# Nanobody substitutions against a Lacticaseibacillus DUF1659 domain-containing protein

Target sequence: MSRNITSQTIVYTLTDPENEAFKQVRRMNNVDPDAKDEELLAIGQAFAKLYPNAALTSTVLQQQAAIVA

Starting nanobody (VHH) sequence: QVQLVETGGGLVQAGGSLRLSCAASGSTFNILMMGWFRQAPGKEREFVATIVFAFGNIYYADSVKGRFTISRDNGKNMVYLQMHSLKPEDTAIYYCAAVQVNYDSGYENYLYWGQGTQVTVSS

Predicted complex (target, then binder):
Amino acid sequence: MSRNITSQTIVYTLTDPENEAFKQVRRMNNVDPDAKDEELLAIGQAFAKLYPNAALTSTVLQQQAAIVA
Amino acid sequence: QVQLVETGGGLVQAGGSLRLSCAASGSTFNILMMGWFRQAPGKEREFVATIVFAFGNIYYADSVKGRFTISRDNGKNMVYLQMHSLKPEDTAIYYCAAVQVNYDSGYENYLYWGQGTQVTVSS
Repeated sequence: MSRNITSQTIVYTLTDPENEAFKQVRRMNNVDPDAKDEELLAIGQAFAKLYPNAALTSTVLQQQAAIVA
Repeated sequence: QVQLVETGGGLVQAGGSLRLSCAASGSTFNILMMGWFRQAPGKEREFVATIVFAFGNIYYADSVKGRFTISRDNGKNMVYLQMHSLKPEDTAIYYCAAVQVNYDSGYENYLYWGQGTQVTVSS
């Protein structure tokens, strides 16, 4: 039996420790199953870099997979 | 080093359209995303739109959704901002931004800005 990944989505959350009202959620569909965690985190950090005081505070990978006999 | 050059700004009447372009040159390897920010006189620079290169995901500020479209040329480090239904409140200097990653030095991100292009929307 094996697990065949059929889709992959990543959800990044950005917050600003000096502005409690700031929260941005970035959902990225169709993530390459072969993408490395470091590459995915670099994209999340790039989102945070676009805002002057933002930090990447959550990175959640969501997968769907078929179990194949 | 990455250099960003914006073009396409100008004066337009309210309800009009403009298309901005941003070209990245220099050491453009591993640009992860490009986008647009704007700054009106006396205001903070604000986010407008971004596109993630790896998977083509697109994000907009609420104030421009349905009116602005970000796009890129496939395989090129060029992005566009198509602006429709322009309002006087859209008057600002529009800046292109790019985020580059260095995979060889612990995935460090570098942020670059262009010099900006003026968009003026008159009534």

The site on the target combined a helical face running from E38 to L50, a strand from R26 to N29, and neighbouring loop residues. It offered nonpolar side chains such as M28, I43, A46, F47 and L50, along with charged ones such as R26, D32 and K49. Numbering is sequential along each chain and follows no antibody scheme.

All structures and outcomes here came from computational prediction, and none was measured in a laboratory. Each variant was made from the parent sequence, meaning the best design up to that point.

## 1. V52F

Binder V52, in CDR2, lay against target M28 and F47. With phenylalanine there, predicted binding was weaker. The variant could not be placed reliably on the target, possibly because the ring was too large for the space valine had filled.

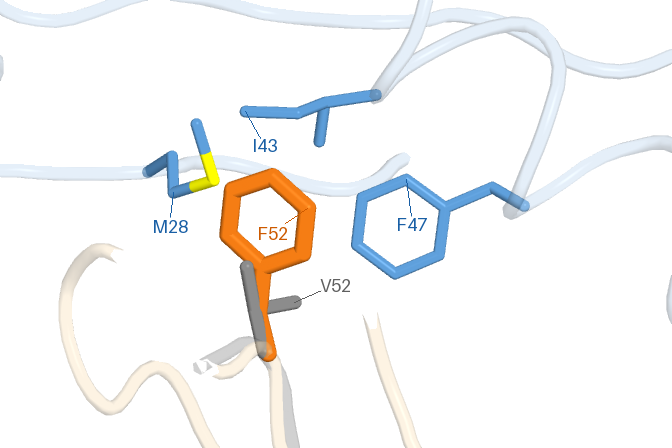
V52F overlaid on the parent's pose, with the old side chain in gray, the new one in orange, and target M28, I43 and F47 in blue. Dashes in these pictures mark polar contacts in a single prediction; the text follows the consensus of the predictions, so the two can differ.

## 2. V101G

In CDR3, binder V101 only grazed target A42. Replacing it with glycine left predicted binding essentially unchanged, and the parent sequence was kept. G101 made no consistent contact, suggesting that the valine had contributed little.

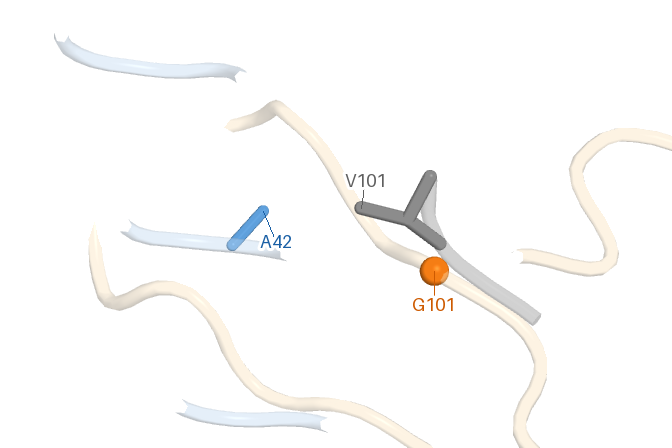
V101G beside target A42.

## 3. F55M

The ring of binder F55, in CDR2, rested on target M28, V31 and D32. The methionine variant performed about as well in silico and was not adopted. M55 still reached M28 and V31, though not D32, so a flexible nonpolar chain could apparently do much of the ring's work.

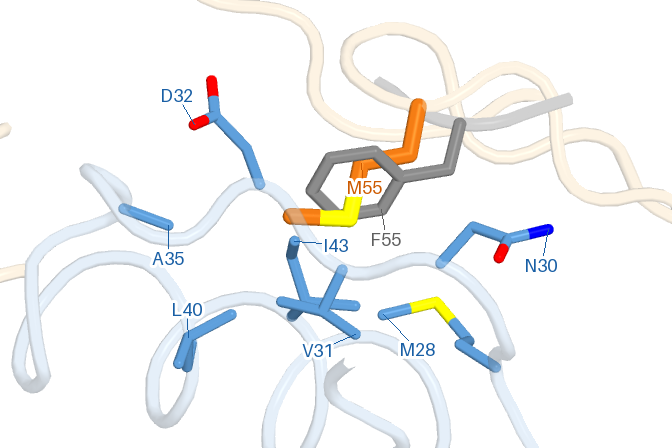
F55M with target M28, V31, D32 and their neighbours.

## 4. Y103T

Binder Y103, in CDR3, made only marginal contact with target E39. Threonine had no clear effect on predicted binding, and tyrosine stayed. T103 had no persistent partner on the target. A backbone hydrogen bond appeared between binder N109 and target K49, but brought no evident net benefit.

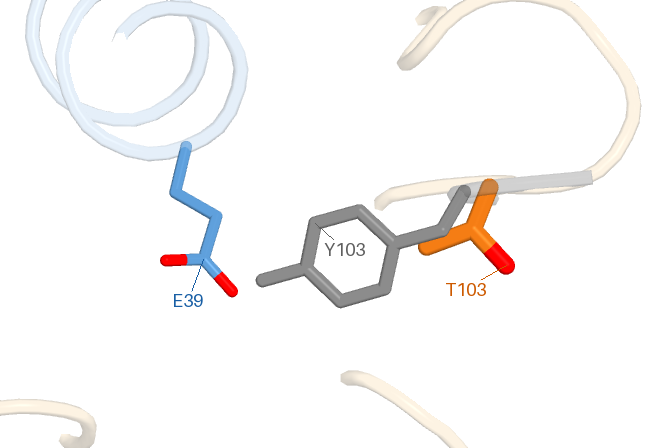
Y103T near target E39.

## 5. M33W

Binder M33, in CDR1, sat against A46, F47 and L50 on the target helix. Tryptophan was predicted to destabilize the complex. No dependable binding arrangement emerged, and the rigid indole probably could not fit where methionine had.

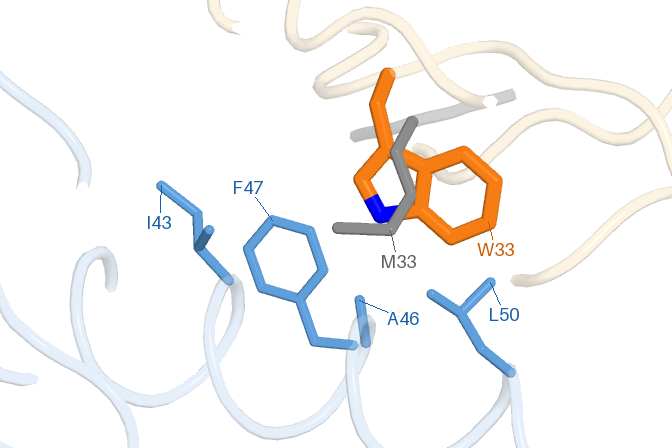
M33W facing target I43, A46, F47 and L50.

## 6. F55D

This substitution put aspartate in place of binder F55, which covered target M28, V31 and D32. Predicted binding was reduced, and the nanobody's position became uncertain. A short, charged side chain would plausibly give up nonpolar packing while being repelled by target D32.

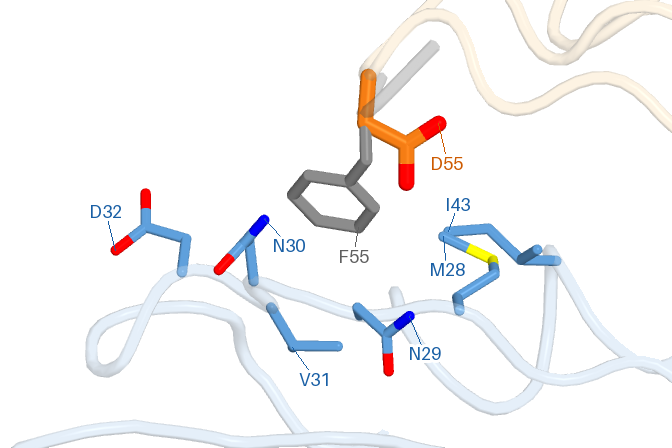
F55D alongside target M28 through D32 and I43.

## 7. F55Y

Tyrosine added a hydroxyl to binder F55, the ring lying on target M28, V31 and D32. The variant outperformed the parent sequence in silico and replaced it. Y55 kept those contacts and also reached target I43. With methionine tolerated and aspartate disfavored, the position seemed to need a large, uncharged side chain, and tyrosine's extra reach may have filled the space better.

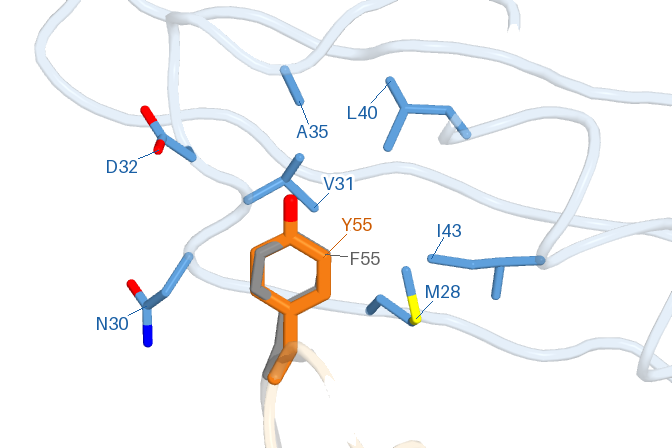
F55Y among target residues including M28, V31, D32 and I43.

## 8. L111W

Binder L111, in CDR3, leaned on target K49. Changing it to tryptophan gave weaker predicted binding than the Y55 parent sequence. W111 touched target A46 as well as K49, and binder F47 gained target L50. However, binder V99 lost L50, and binder N109 no longer packed against target Q45 and A46. The bulky ring likely displaced its neighbours.

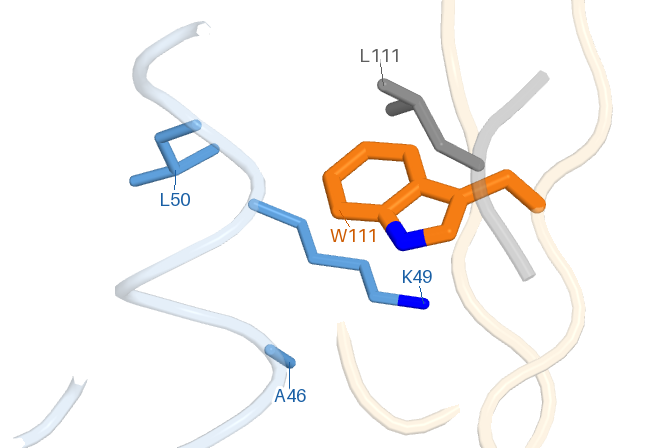
L111W with target A46, K49 and L50.

## 9. V52S

Serine replaced binder V52, the residue in contact with target M28 and F47. Predicted binding was much weaker, with no well-defined placement on the target. Serine was probably too small and polar for this patch. Taken with V52F, the result suggested a need for a compact hydrophobic side chain.

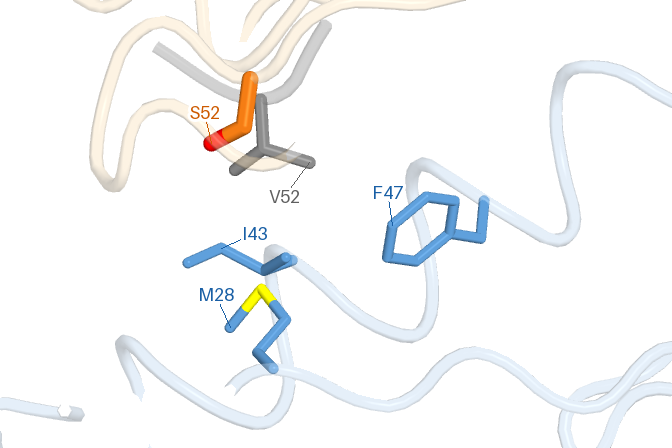
V52S overlaid on the parent's pose, with target M28, I43 and F47.

## 10. Y59S

Binder Y59, in CDR2, packed against target R26 and F47 and hydrogen-bonded to the backbone of target R27. The serine variant underperformed in silico by a wide margin. S59 touched and hydrogen-bonded to R26, while binder N57 took up a bond to the R27 backbone and binder N109 lost target Q45. The new polar contacts apparently could not replace a ring spanning the target's strand and helix.

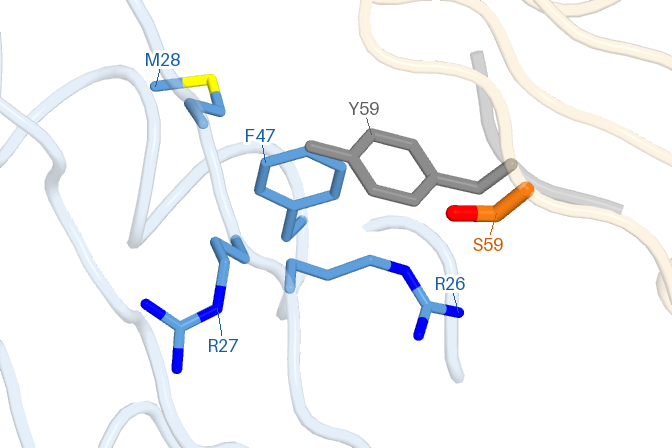
Y59S next to target R26, R27, M28 and F47.

## 11. L32P

In the parent sequence, binder L32 of CDR1 contacted target A42 and A46. Proline reduced predicted binding. P32 had no stable hold on the target, binder Y55 lost target I43, and binder N109 lost its hydrogen bond to the A42 backbone. Besides removing leucine's packing, proline may have reshaped the loop.

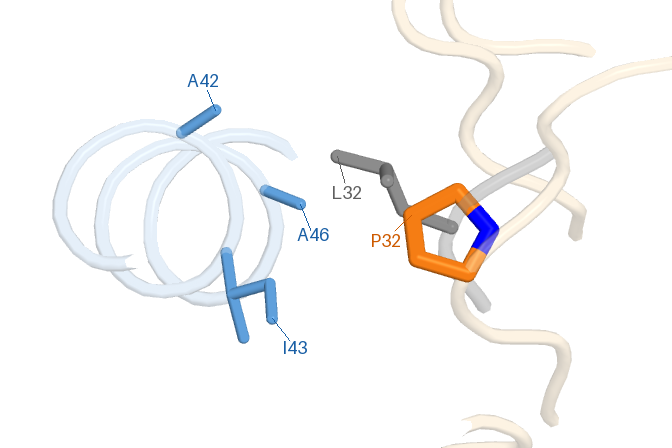
L32P opposite target A42, I43 and A46.

## 12. N57D

Binder N57, in CDR2, rested against target M28. Aspartate improved predicted binding and was carried forward with Y55. D57 also lay on M28, so the contacts did not explain the gain. One possibility was that its negative charge suited the strand bearing target R26 and R27.

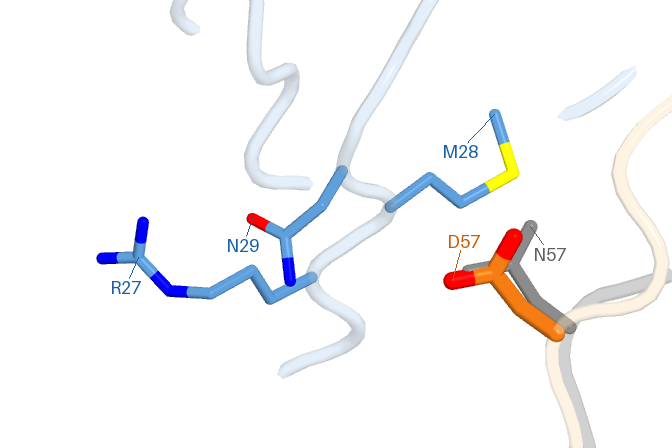
N57D beside target R27, M28 and N29.

## 13. D57F

The newly adopted binder D57, lying on target M28, was exchanged for phenylalanine. This was predicted to destabilize the complex. F57 contacted target M28 and N29, but binder V52 and Y55 both lost M28. The ring seemed to compete with its neighbours for that methionine, and removing the charge may have added to the cost.

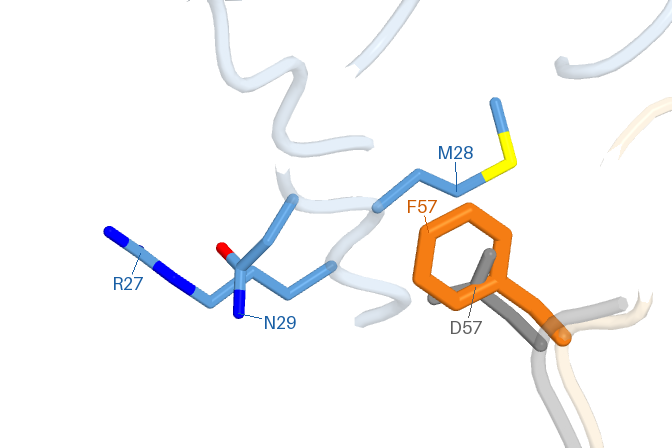
D57F along target R27, M28 and N29.

## 14. Y59W

Tryptophan replaced binder Y59, which bridged target R26 and F47 and hydrogen-bonded to the R27 backbone. Predicted binding was greatly reduced, and no trustworthy model of the complex resulted. Since serine had also fared poorly, the site probably depended on tyrosine's particular ring size and hydroxyl placement.

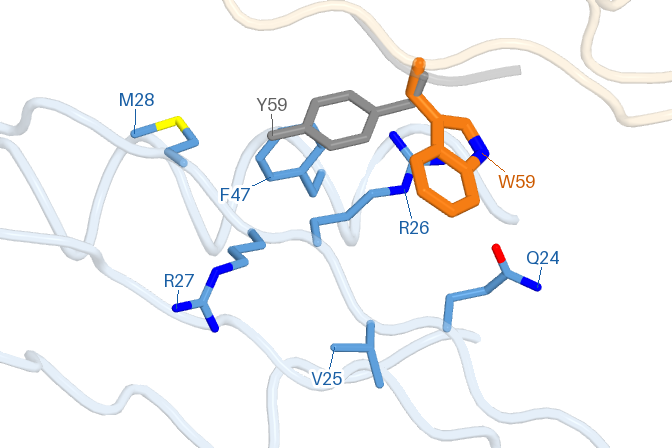
Y59W with target Q24 through M28 and F47.

## 15. N109L

Binder N109, in CDR3, touched target A46 and hydrogen-bonded to the backbone of target A42. With leucine, predicted binding was stronger, and this variant became the parent sequence. L109 traded those contacts for target Q45 and K49, and binder V99 also gained K49. Packing along the aliphatic parts of these long side chains likely outweighed the lost hydrogen bond.

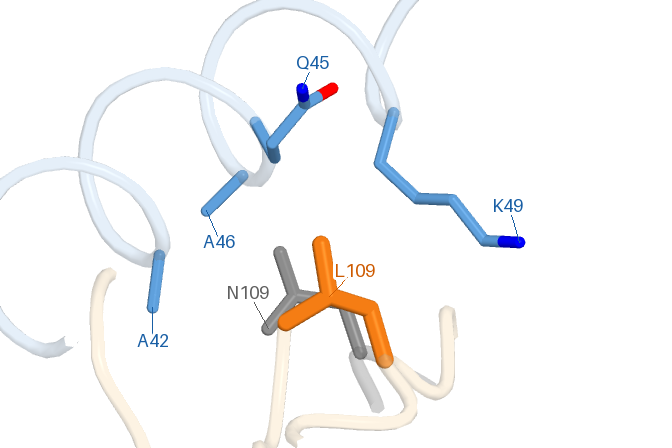
N109L against target A42, Q45, A46 and K49.

## 16. F53R

Binder F53, in CDR2, had no consistent contact with the target. The arginine variant underperformed in silico. R53 made no steady contact either, while binder framework residue F37 lost target Y51. Local contacts offered no explanation, although F53 may have helped to support the loop's shape.

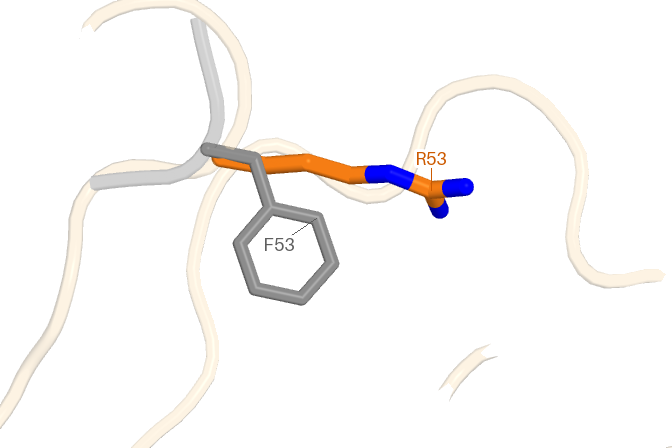
F53R, with no target residue near enough to be shown.

## 17. M33V

Valine shortened binder M33, which reached target A46, F47 and L50. Predicted binding was about the same, so methionine was retained. V33 kept A46 and F47 but lost L50. Meanwhile, binder F47 gained target R26, and binder Y55 hydrogen-bonded to the backbone of target D32, perhaps offsetting that loss.

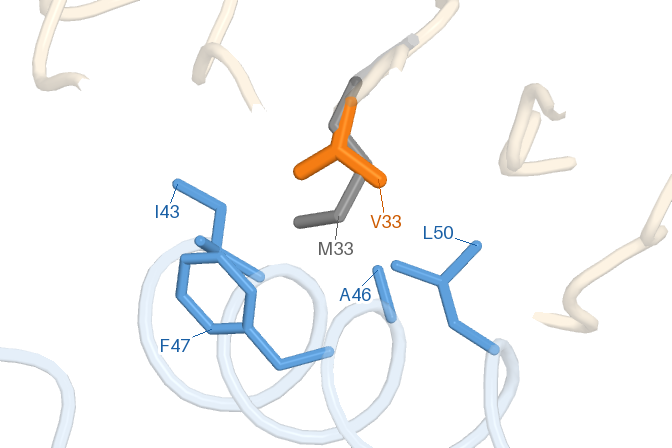
M33V facing target I43, A46, F47 and L50.

## Final design and what the target wanted

The best design carried F55Y+N57D+N109L and far outperformed the starting nanobody in silico, with a confidently predicted interface. In its model, binder D57 also hydrogen-bonded to the backbone of target N29.

Final sequence: QVQLVETGGGLVQAGGSLRLSCAASGSTFNILMMGWFRQAPGKEREFVATIVFAYGDIYYADSVKGRFTISRDNGKNMVYLQMHSLKPEDTAIYYCAAVQVNYDSGYELYLYWGQGTQVTVSS

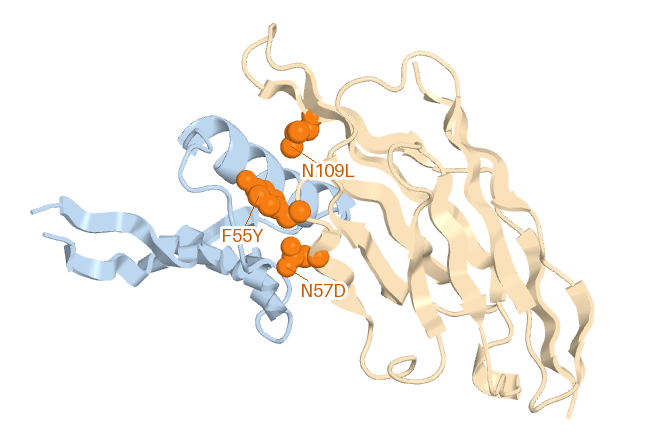
The final complex, with the target in pale blue, the binder in pale orange and the side chains of F55Y+N57D+N109L as orange spheres.

The predictions favored a closely fitted CDR2 around target M28 and F47. Binder positions 52 and 59 were the most sensitive, calling for a compact hydrophobic valine and for a tyrosine able to both pack and bond to the strand backbone. Position 55 did best with tyrosine, and position 57 with a small, acidic aspartate.

Along the target helix, the predictions favored moderately sized nonpolar side chains: leucine at binder positions 32, 109 and 111, and methionine or valine at 33. Binder F37, F47, V99 and Y107 also lined the interface but were not varied, while peripheral positions 101 and 103 tolerated smaller residues.

The predictions argued against large aromatic rings at binder positions 33, 52, 57 and 111, against serine at 52, and against serine or tryptophan at 59. They also disfavored aspartate at 55, proline at 32 and arginine at 53, even though that last position made no steady contact with the target.